Interviewer: A phenylalanine sits among the helices of our site, on a chemoreceptor zinc-binding domain-containing protein from Aquificales.

The target sequence is MPLTRLKELLGEADMLISQHAIYISKLERAVKNREEFAHKTCHECNFGVKWDSIVVPIKDELPQEVKALVEEIEKIHCEFHEVGMQIDPKNPQPSDEEKLNRMKELSASLFQKLLALKRLVKQE

The starting minibinder, 70 residues long, is QNRLAGLSRRDLRRLFHIIDRNMLRDLIASQGPNPALAEVIEYLEEEIAAAPSDRDDDDELLEMMKDIDY

This is the structural model for those sequences.
């Protein structure tokens, strides 16, 4: 049952998404201190690793409404990491503050979509 | 970091939620009200309140969490 594995992930996914707040905080500190920062792609963070293991293999088997939301989550999550990778903490730019704020907005949007997905699959 | 390793998953989850909630509150304070952010903050506040803790060292643990690798 594809939804059973998805439901199991969703039980911990809110914690995994909230870890992005620490990721943002460390990037902010690196910019302030002009330190090296080890950027992660959306496939390398804890949420992404779990997502790729559980959701991606079953995505095409999900009901269309669920699949559409899953794809929205993937897009938002990868945009979060892509925006972060535009910041080079060793060479701070004035635009970095706006990019950090965008990451915070994307993290919240990701969380919103997670909550919507949780509600949708609970109806099953 | 050694104290973080001894926390239950529930305690650790609560601390992650506090960090996220505080970040989003700071974003609203700097940029003005946002209903989407408010919705997420409300959820996180409910989750934090539903996971009460006997601990009295939250501020110290939260400071330590800023340095951990995720």
């Amino acid at each position: 049952m594809p939804l059973t594995r998805l439901k199991e992930l969703l039980g911990e996914a809110d914690m995994l998404i909230s870890q992005h707040a620490i990721y943002i905080s460390k990037l902010e500190r690196a910019v302030k201190n002009r330190e090296e920062f080890a950027h992660k792609t959306c496939h390398e963070c804890n949420f992404g690793v779990k997502w790729d293991s559980i959701v991606v293999p079953i995505k095409d088997e999900l009901p269309q409404e669920v699949k559409a939301l899953v794809e929205e989550i993937e897009k938002i999550h990868c945009e979060f990491h892509e925006v972060g990778m535009q910041i080079d903490p060793k060479n701070p730019q004035p635009s970095d503050e706006e990019k950090l704020n965008r990451m915070k907005e994307l993290s919240a949007s990701l969380f919103q979509k997670l909550l919507a997905l949780k509600r949708l699959v609970k109806q099953e | 970091q050694n104290r973080l390793a001894g926390l239950s998953r529930r305690d650790l989850r609560r601390l992650f939620h506090i960090i996220d909630r505080n970040m989003l509150r700071d974003l609203i304070a700097s940029q003005g009200p946002n209903p989407a952010l408010a919705e997420v903050i409300e959820y996180l506040e409910e989750e934090i309140a539903a996971a009460p803790s006997d601990r009295d060292d939250d501020d110290e643990l939260l400071e330590m969490m800023k340095d951990i690798d995720y």

How do they meet?

Designer: None of these binders has been made or tested, so structures and binding effects alike are predictions. That phenylalanine, target F111, lies against V40, Y43 and L44 of the binder's second helix. The first helix runs along target M15, S18, A21 and I22, while the third helix and tail reach target K26 and R29.

Interviewer: Does the mutation I68E make the binder less effective?

Designer: No, it is predicted to be more effective, and becomes the current lead. Either tail residue hydrogen-bonds to target K26 through its backbone, though glutamate may better suit that positive neighbourhood. Binder Y43 gains a hydrogen bond to target K118, while binder Y70 loses one to target K40.

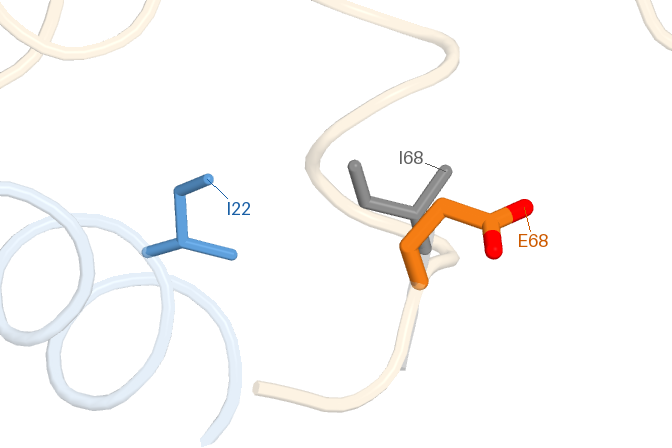
I68E near target I22, with the old side chain gray, the new one orange and target residues blue. Only one of the repeated predictions is pictured each time, with dashes for its possible hydrogen bonds; some don't hold up in repeat predictions, and the text doesn't count them.

Interviewer: Is the current lead improved by L37V/L62I?

Designer: It appears so in the model, and both carry forward. On the second helix, V37 rests against target A108, which leucine only grazed. Position 62, on the third, has no lasting contact either way. That hints at V37, but this step cannot separate them.

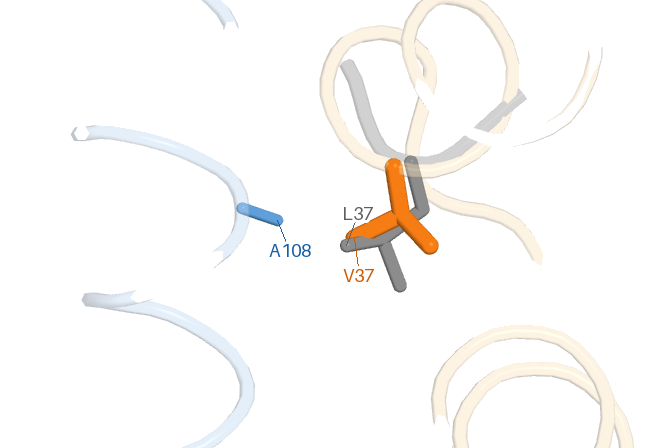
L37V beside target A108.

Interviewer: Does the H17A/K66A variant hold on more tightly?

Designer: Seemingly not; its predicted grip loosens. Alanine gives up the first-helix histidine's packing against target D14, while position 66 keeps its backbone bond to target R29. Binder E39 also loses a salt bridge to target R119. Either mutation could be responsible.

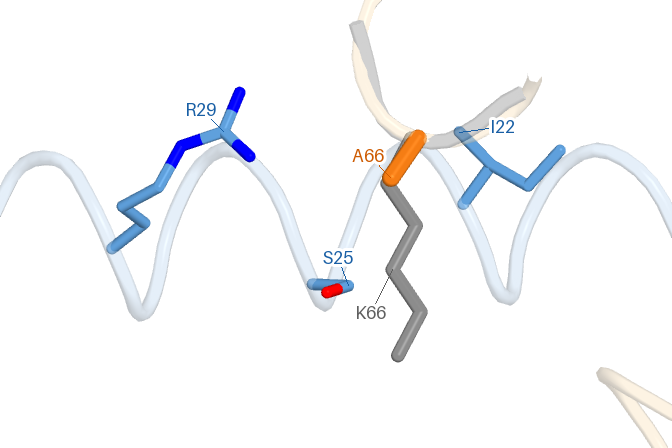
K66A with target I22, S25 and R29.

Interviewer: Suppose K66T were present. Would this be a poorer binder?

Designer: Yes, a poorer one, by prediction. Threonine touches target S25, but the backbone bond to target R29 goes, as do salt bridges elsewhere to target R119 and K40. Its branched side chain may sit awkwardly near the end of the third helix.

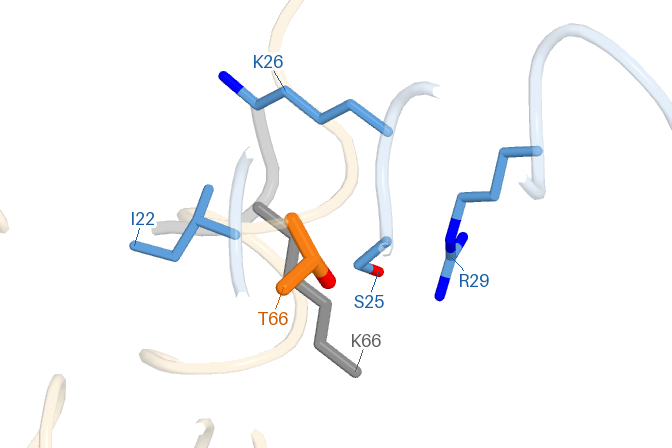
K66T with target I22, S25, K26 and R29.

Interviewer: Does it bind better with F16I/V40M/K66Q/E68W?

Designer: No, far worse in the model, and the binder shifts position. Binder I16 loses phenylalanine's contacts with target Q19 and I22, which the tail's W68 now covers. Binder M40 keeps valine's partners, and Q66 moves its backbone bond to target K26. Losing the ring at 16 may matter, but is not isolated.

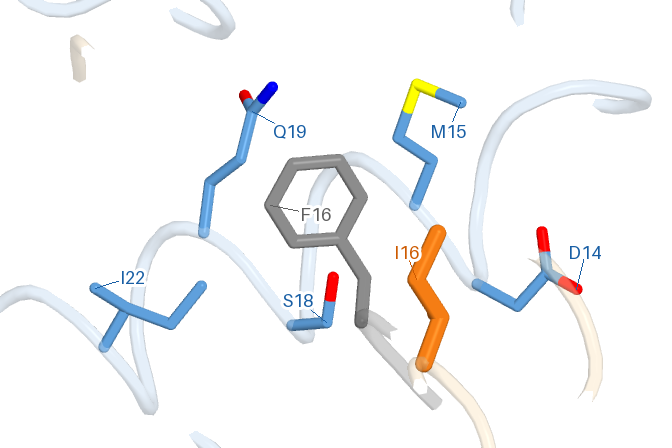
F16I with target D14, M15, S18, Q19 and I22.

Interviewer: Does H17N/L27I render the binder less effective?

Designer: Yes, it is computed to be far less effective. Both first-helix positions lose contact: N17 only brushes target D14, and I27 keeps target K104 but lets go of N101 and E105. Leucine's shape may reach further along that helix.

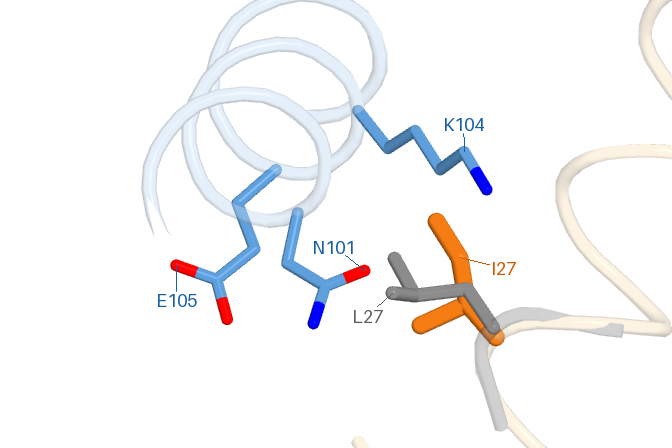
L27I with target N101, K104 and E105.

Interviewer: Is the binder improved by R9E/I19A/D20M/V37A?

Designer: The prediction suggests so, and this becomes the current lead. On the first helix, D20 hydrogen-bonded to target S18; methionine instead spans target I17, S18, A21, S107 and F111. A flexible, nonpolar chain plausibly suits that largely greasy patch better than a charge, though the credit belongs to the group. Binder E9 has no stable contact, A19 retains only target I22, and binder A37 just skims target A108.

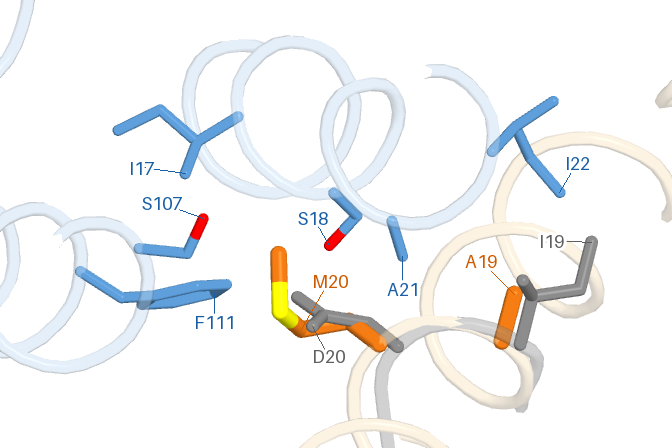
D20M and I19A with target I17, S18, A21, I22, S107 and F111.

Interviewer: Does the H17F/M23I/L27F/M65L variant grip more tightly?

Designer: Seemingly not; its modelled grip stays similar, so the current lead stands. Binder I23 and L65 keep the methionines' partners, while the rings at 17 and 27 add target M15 and N101, respectively. These positions seem to tolerate other hydrophobic shapes.

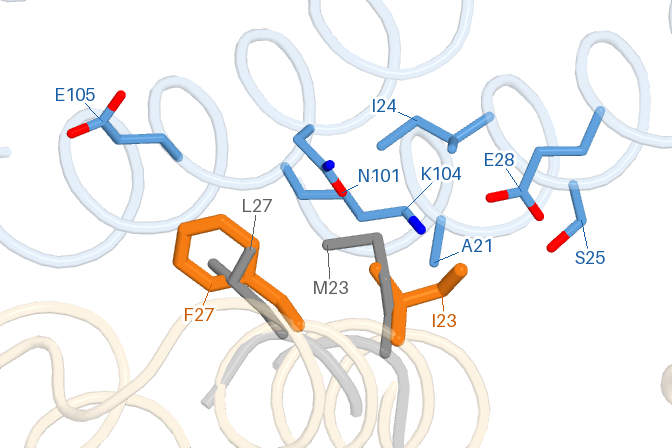
M23I and L27F with target A21, I24, N101, K104 and E105.

Interviewer: Suppose it carried F16N/K66W. Would binding be poorer?

Designer: Yes, it is expected to be poorer. Binder N16 no longer reaches target I22. Binder W66 does, but lacks the backbone bond to target R29. A small polar group probably replaces a broad ring badly, although either change could hurt.

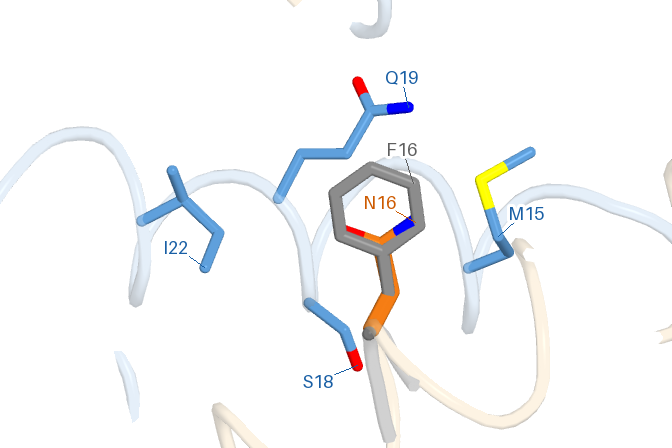
F16N with target M15, S18, Q19 and I22.

Interviewer: Does it bind better with H17L/I28E?

Designer: No, predicted binding is about the same. Leucine lies against target D14 as histidine did, and position 28 stays off the target, which may explain why it accepts a charge.

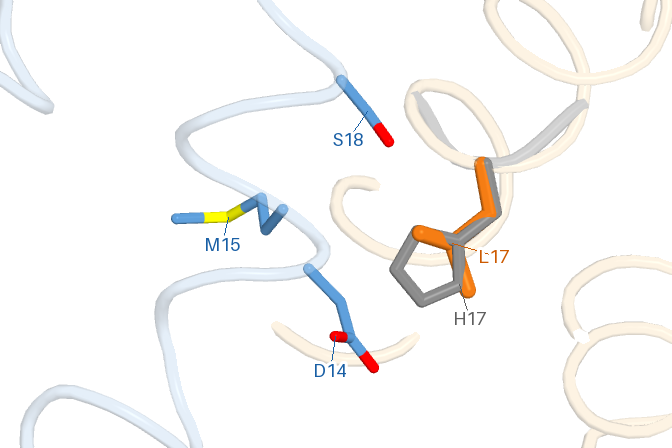
H17L with target D14, M15 and S18.

Interviewer: Does V40W/E68Y make it less effective?

Designer: Yes, less effective in the model. Tryptophan leaves target Q112 and reaches target I17 and S107, just the contacts that binder M20 loses, so it may crowd its neighbour. Binder Y68 keeps the backbone bond to target K26 but removes a negative charge.

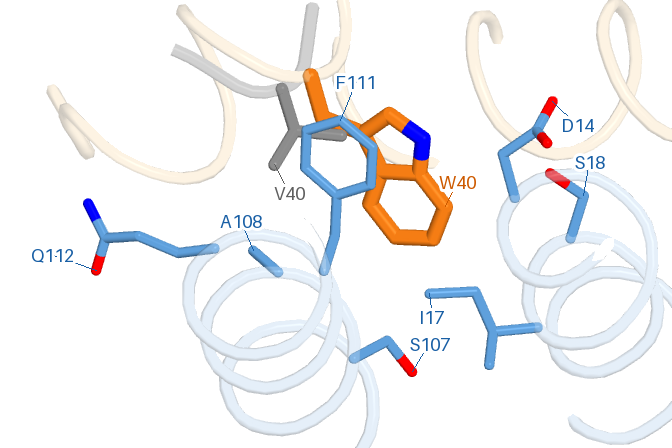
V40W with target I17, S107, A108, F111 and Q112.

Interviewer: Is the current lead improved by Y70F?

Designer: It appears not; computed binding hardly changes. The last residue stays on target Q19 and trades packing against target I22 for a backbone bond to target K40. Its hydroxyl seems dispensable.

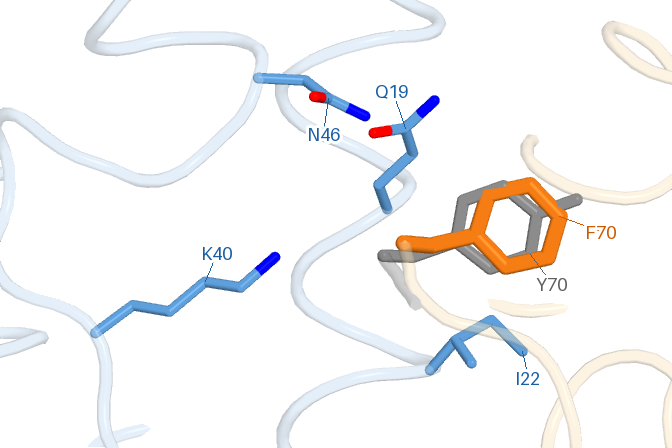
Y70F with target Q19, I22, K40 and N46.

Interviewer: Does R13L/F16H/I62F/Y70W give a tighter hold?

Designer: Seemingly not; the predicted hold loosens. Binder L13 stays on target M15, binder F62 meets target S25, and binder W70 adds a backbone bond with target N46. However, binder H16 loses target Q19 and I22. That echoes the other replacements of F16, though each comes with further mutations.

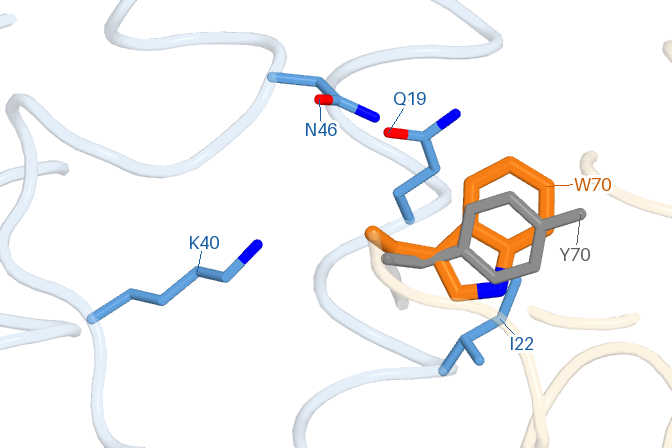
Y70W with target Q19, I22, K40 and N46.

Interviewer: Suppose N34Y/Y43F/L44Y/Y70N were present. Would the binder be poorer?

Designer: Yes, poorer as modelled. The tyrosines at 34 and 44 add hydrogen bonds to target S109 and the backbone of target D14. But binder F43 lacks the hydroxyl that bonded to target D14 and K118, binder N70 leaves target Q19 and I22, and binder M20 loses target I17 and F111. The gains apparently cannot cover those losses.

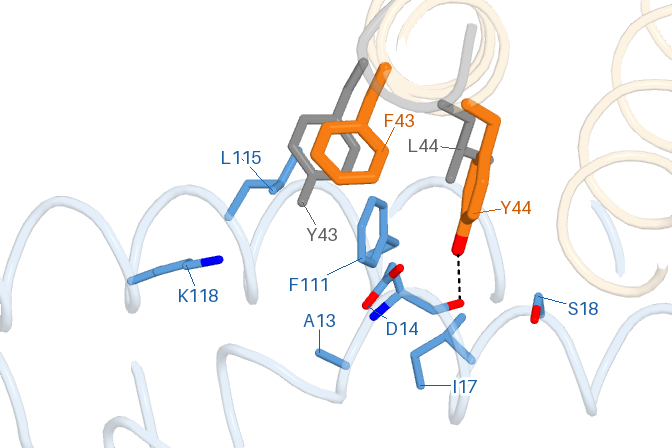
Y43F and L44Y with target D14, S18, F111, L115 and K118.

Interviewer: Is binding better with L27F/I28E?

Designer: No, it is predicted to be about the same. The ring adds target N101 to leucine's partners, target K104 and E105, and position 28 again has no settled contact. Extra bulk against these polar residues seems to buy little.

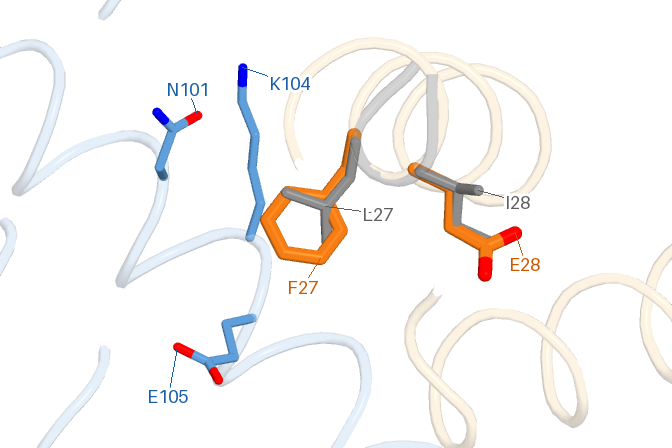
L27F and I28E with target N101, K104 and E105.

Interviewer: Does H17L alone render the binder less effective?

Designer: No; it is equally effective in the model. Packing against target D14 persists, so histidine itself seems unnecessary. Binder R13 regains a salt bridge to that aspartate without evident benefit.

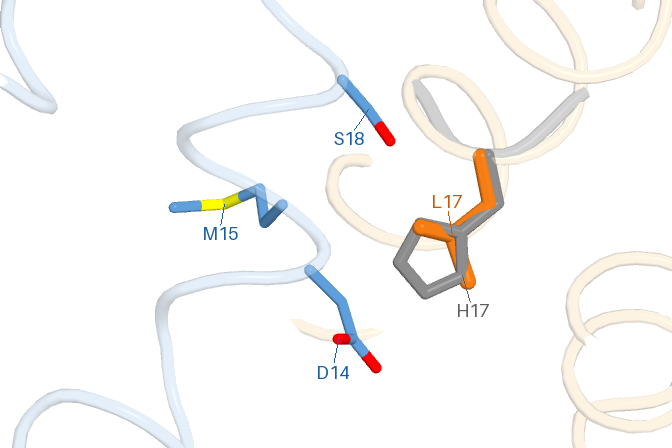
H17L beside target D14, M15 and S18.

Interviewer: Is the binder improved by M23W/L24F/E39R/V40L?

Designer: It appears not; predicted binding worsens greatly. The larger residues at 23, 24 and 40 add target S107, F111 and A108, respectively, but may overfill the interface. Reversing the charge at 39 also removes a hydrogen bond to target Q112 and the salt bridge to target R119. This step cannot apportion the blame.

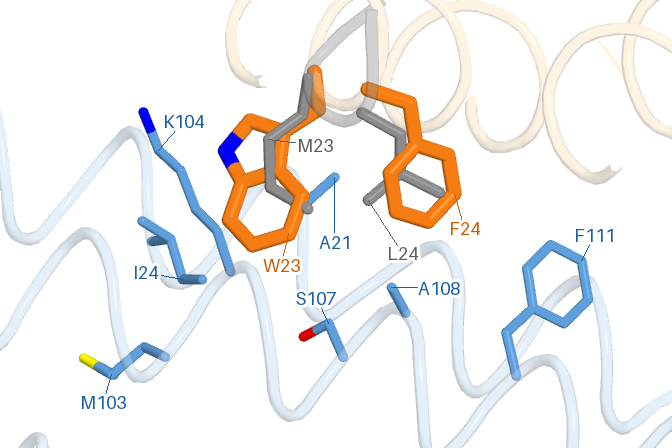
M23W and L24F with target A21, I24, K104, S107, A108 and F111.

Interviewer: Does the M23D/L24Q variant hold on more tightly?

Designer: Seemingly not; its computed grip is far looser, and it cannot be placed reliably enough to read new contacts. Binder M23 covered target A21, I24 and K104, and binder L24 covered target A108. Burying polar groups on that mostly nonpolar surface is probably costly.

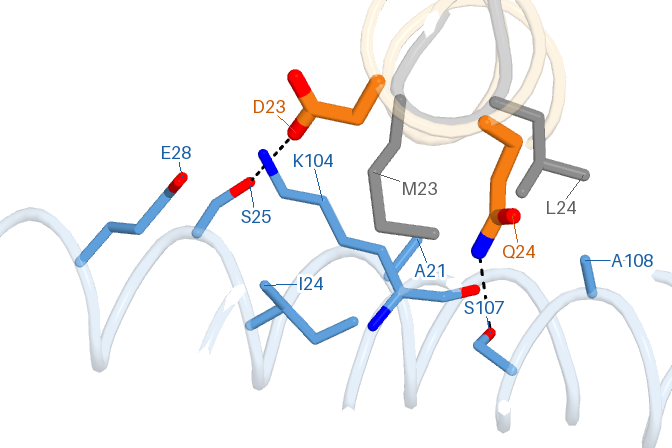
M23D and L24Q with target A21, I24, K104 and A108.

Interviewer: Which design comes out best overall?

Designer: The one carrying R9E/I19A/D20M/L37A/L62I/I68E, which is predicted to bind far better than the start and has a confidently modelled interface.

Its sequence is QNRLAGLSERDLRRLFHIAMRNMLRDLIASQGPNPAAAEVIEYLEEEIAAAPSDRDDDDELIEMMKDEDY

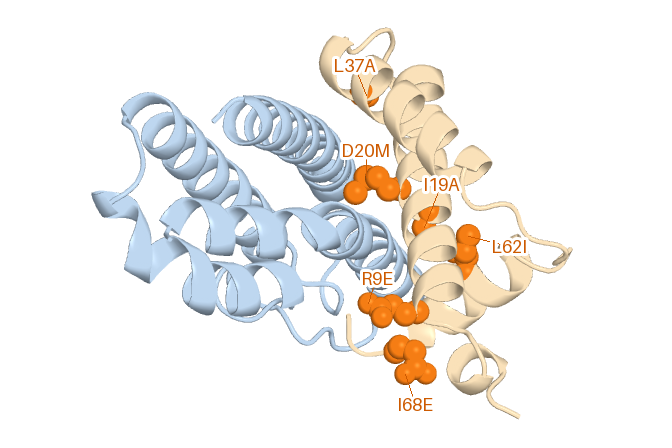
The whole final complex, with the target pale blue, the binder pale orange and side chains that differ from the start as orange spheres.

Interviewer: What does this target want from a binder?

Designer: The predictions favor a fitted hydrophobic centre, though much of the evidence comes from grouped mutations. On the binder's first helix, that means phenylalanine at 16 across target M15, Q19 and I22, methionine at 20 reaching target I17 and F111, and medium-sized nonpolar residues at 23 and 24. On the second, a compact valine at 40 and leucine at 44 meet target F111.

Around that centre, they favor matched polar groups: binder Y43 for target D14 and K118, binder E39 for target Q112 and R119, and binder K66 followed by an acidic stretch facing target K26, R29 and K40. Binder positions 17, 27 and 70 accept some other sizeable hydrophobic residues, and 28 accepts glutamate, all without gain.

They argue against polar residues at 23 and 24, bulk that crowds binder M20, a positive charge at 39, and giving up the phenylalanine at 16, the hydroxyl at 43 or the lysine at 66.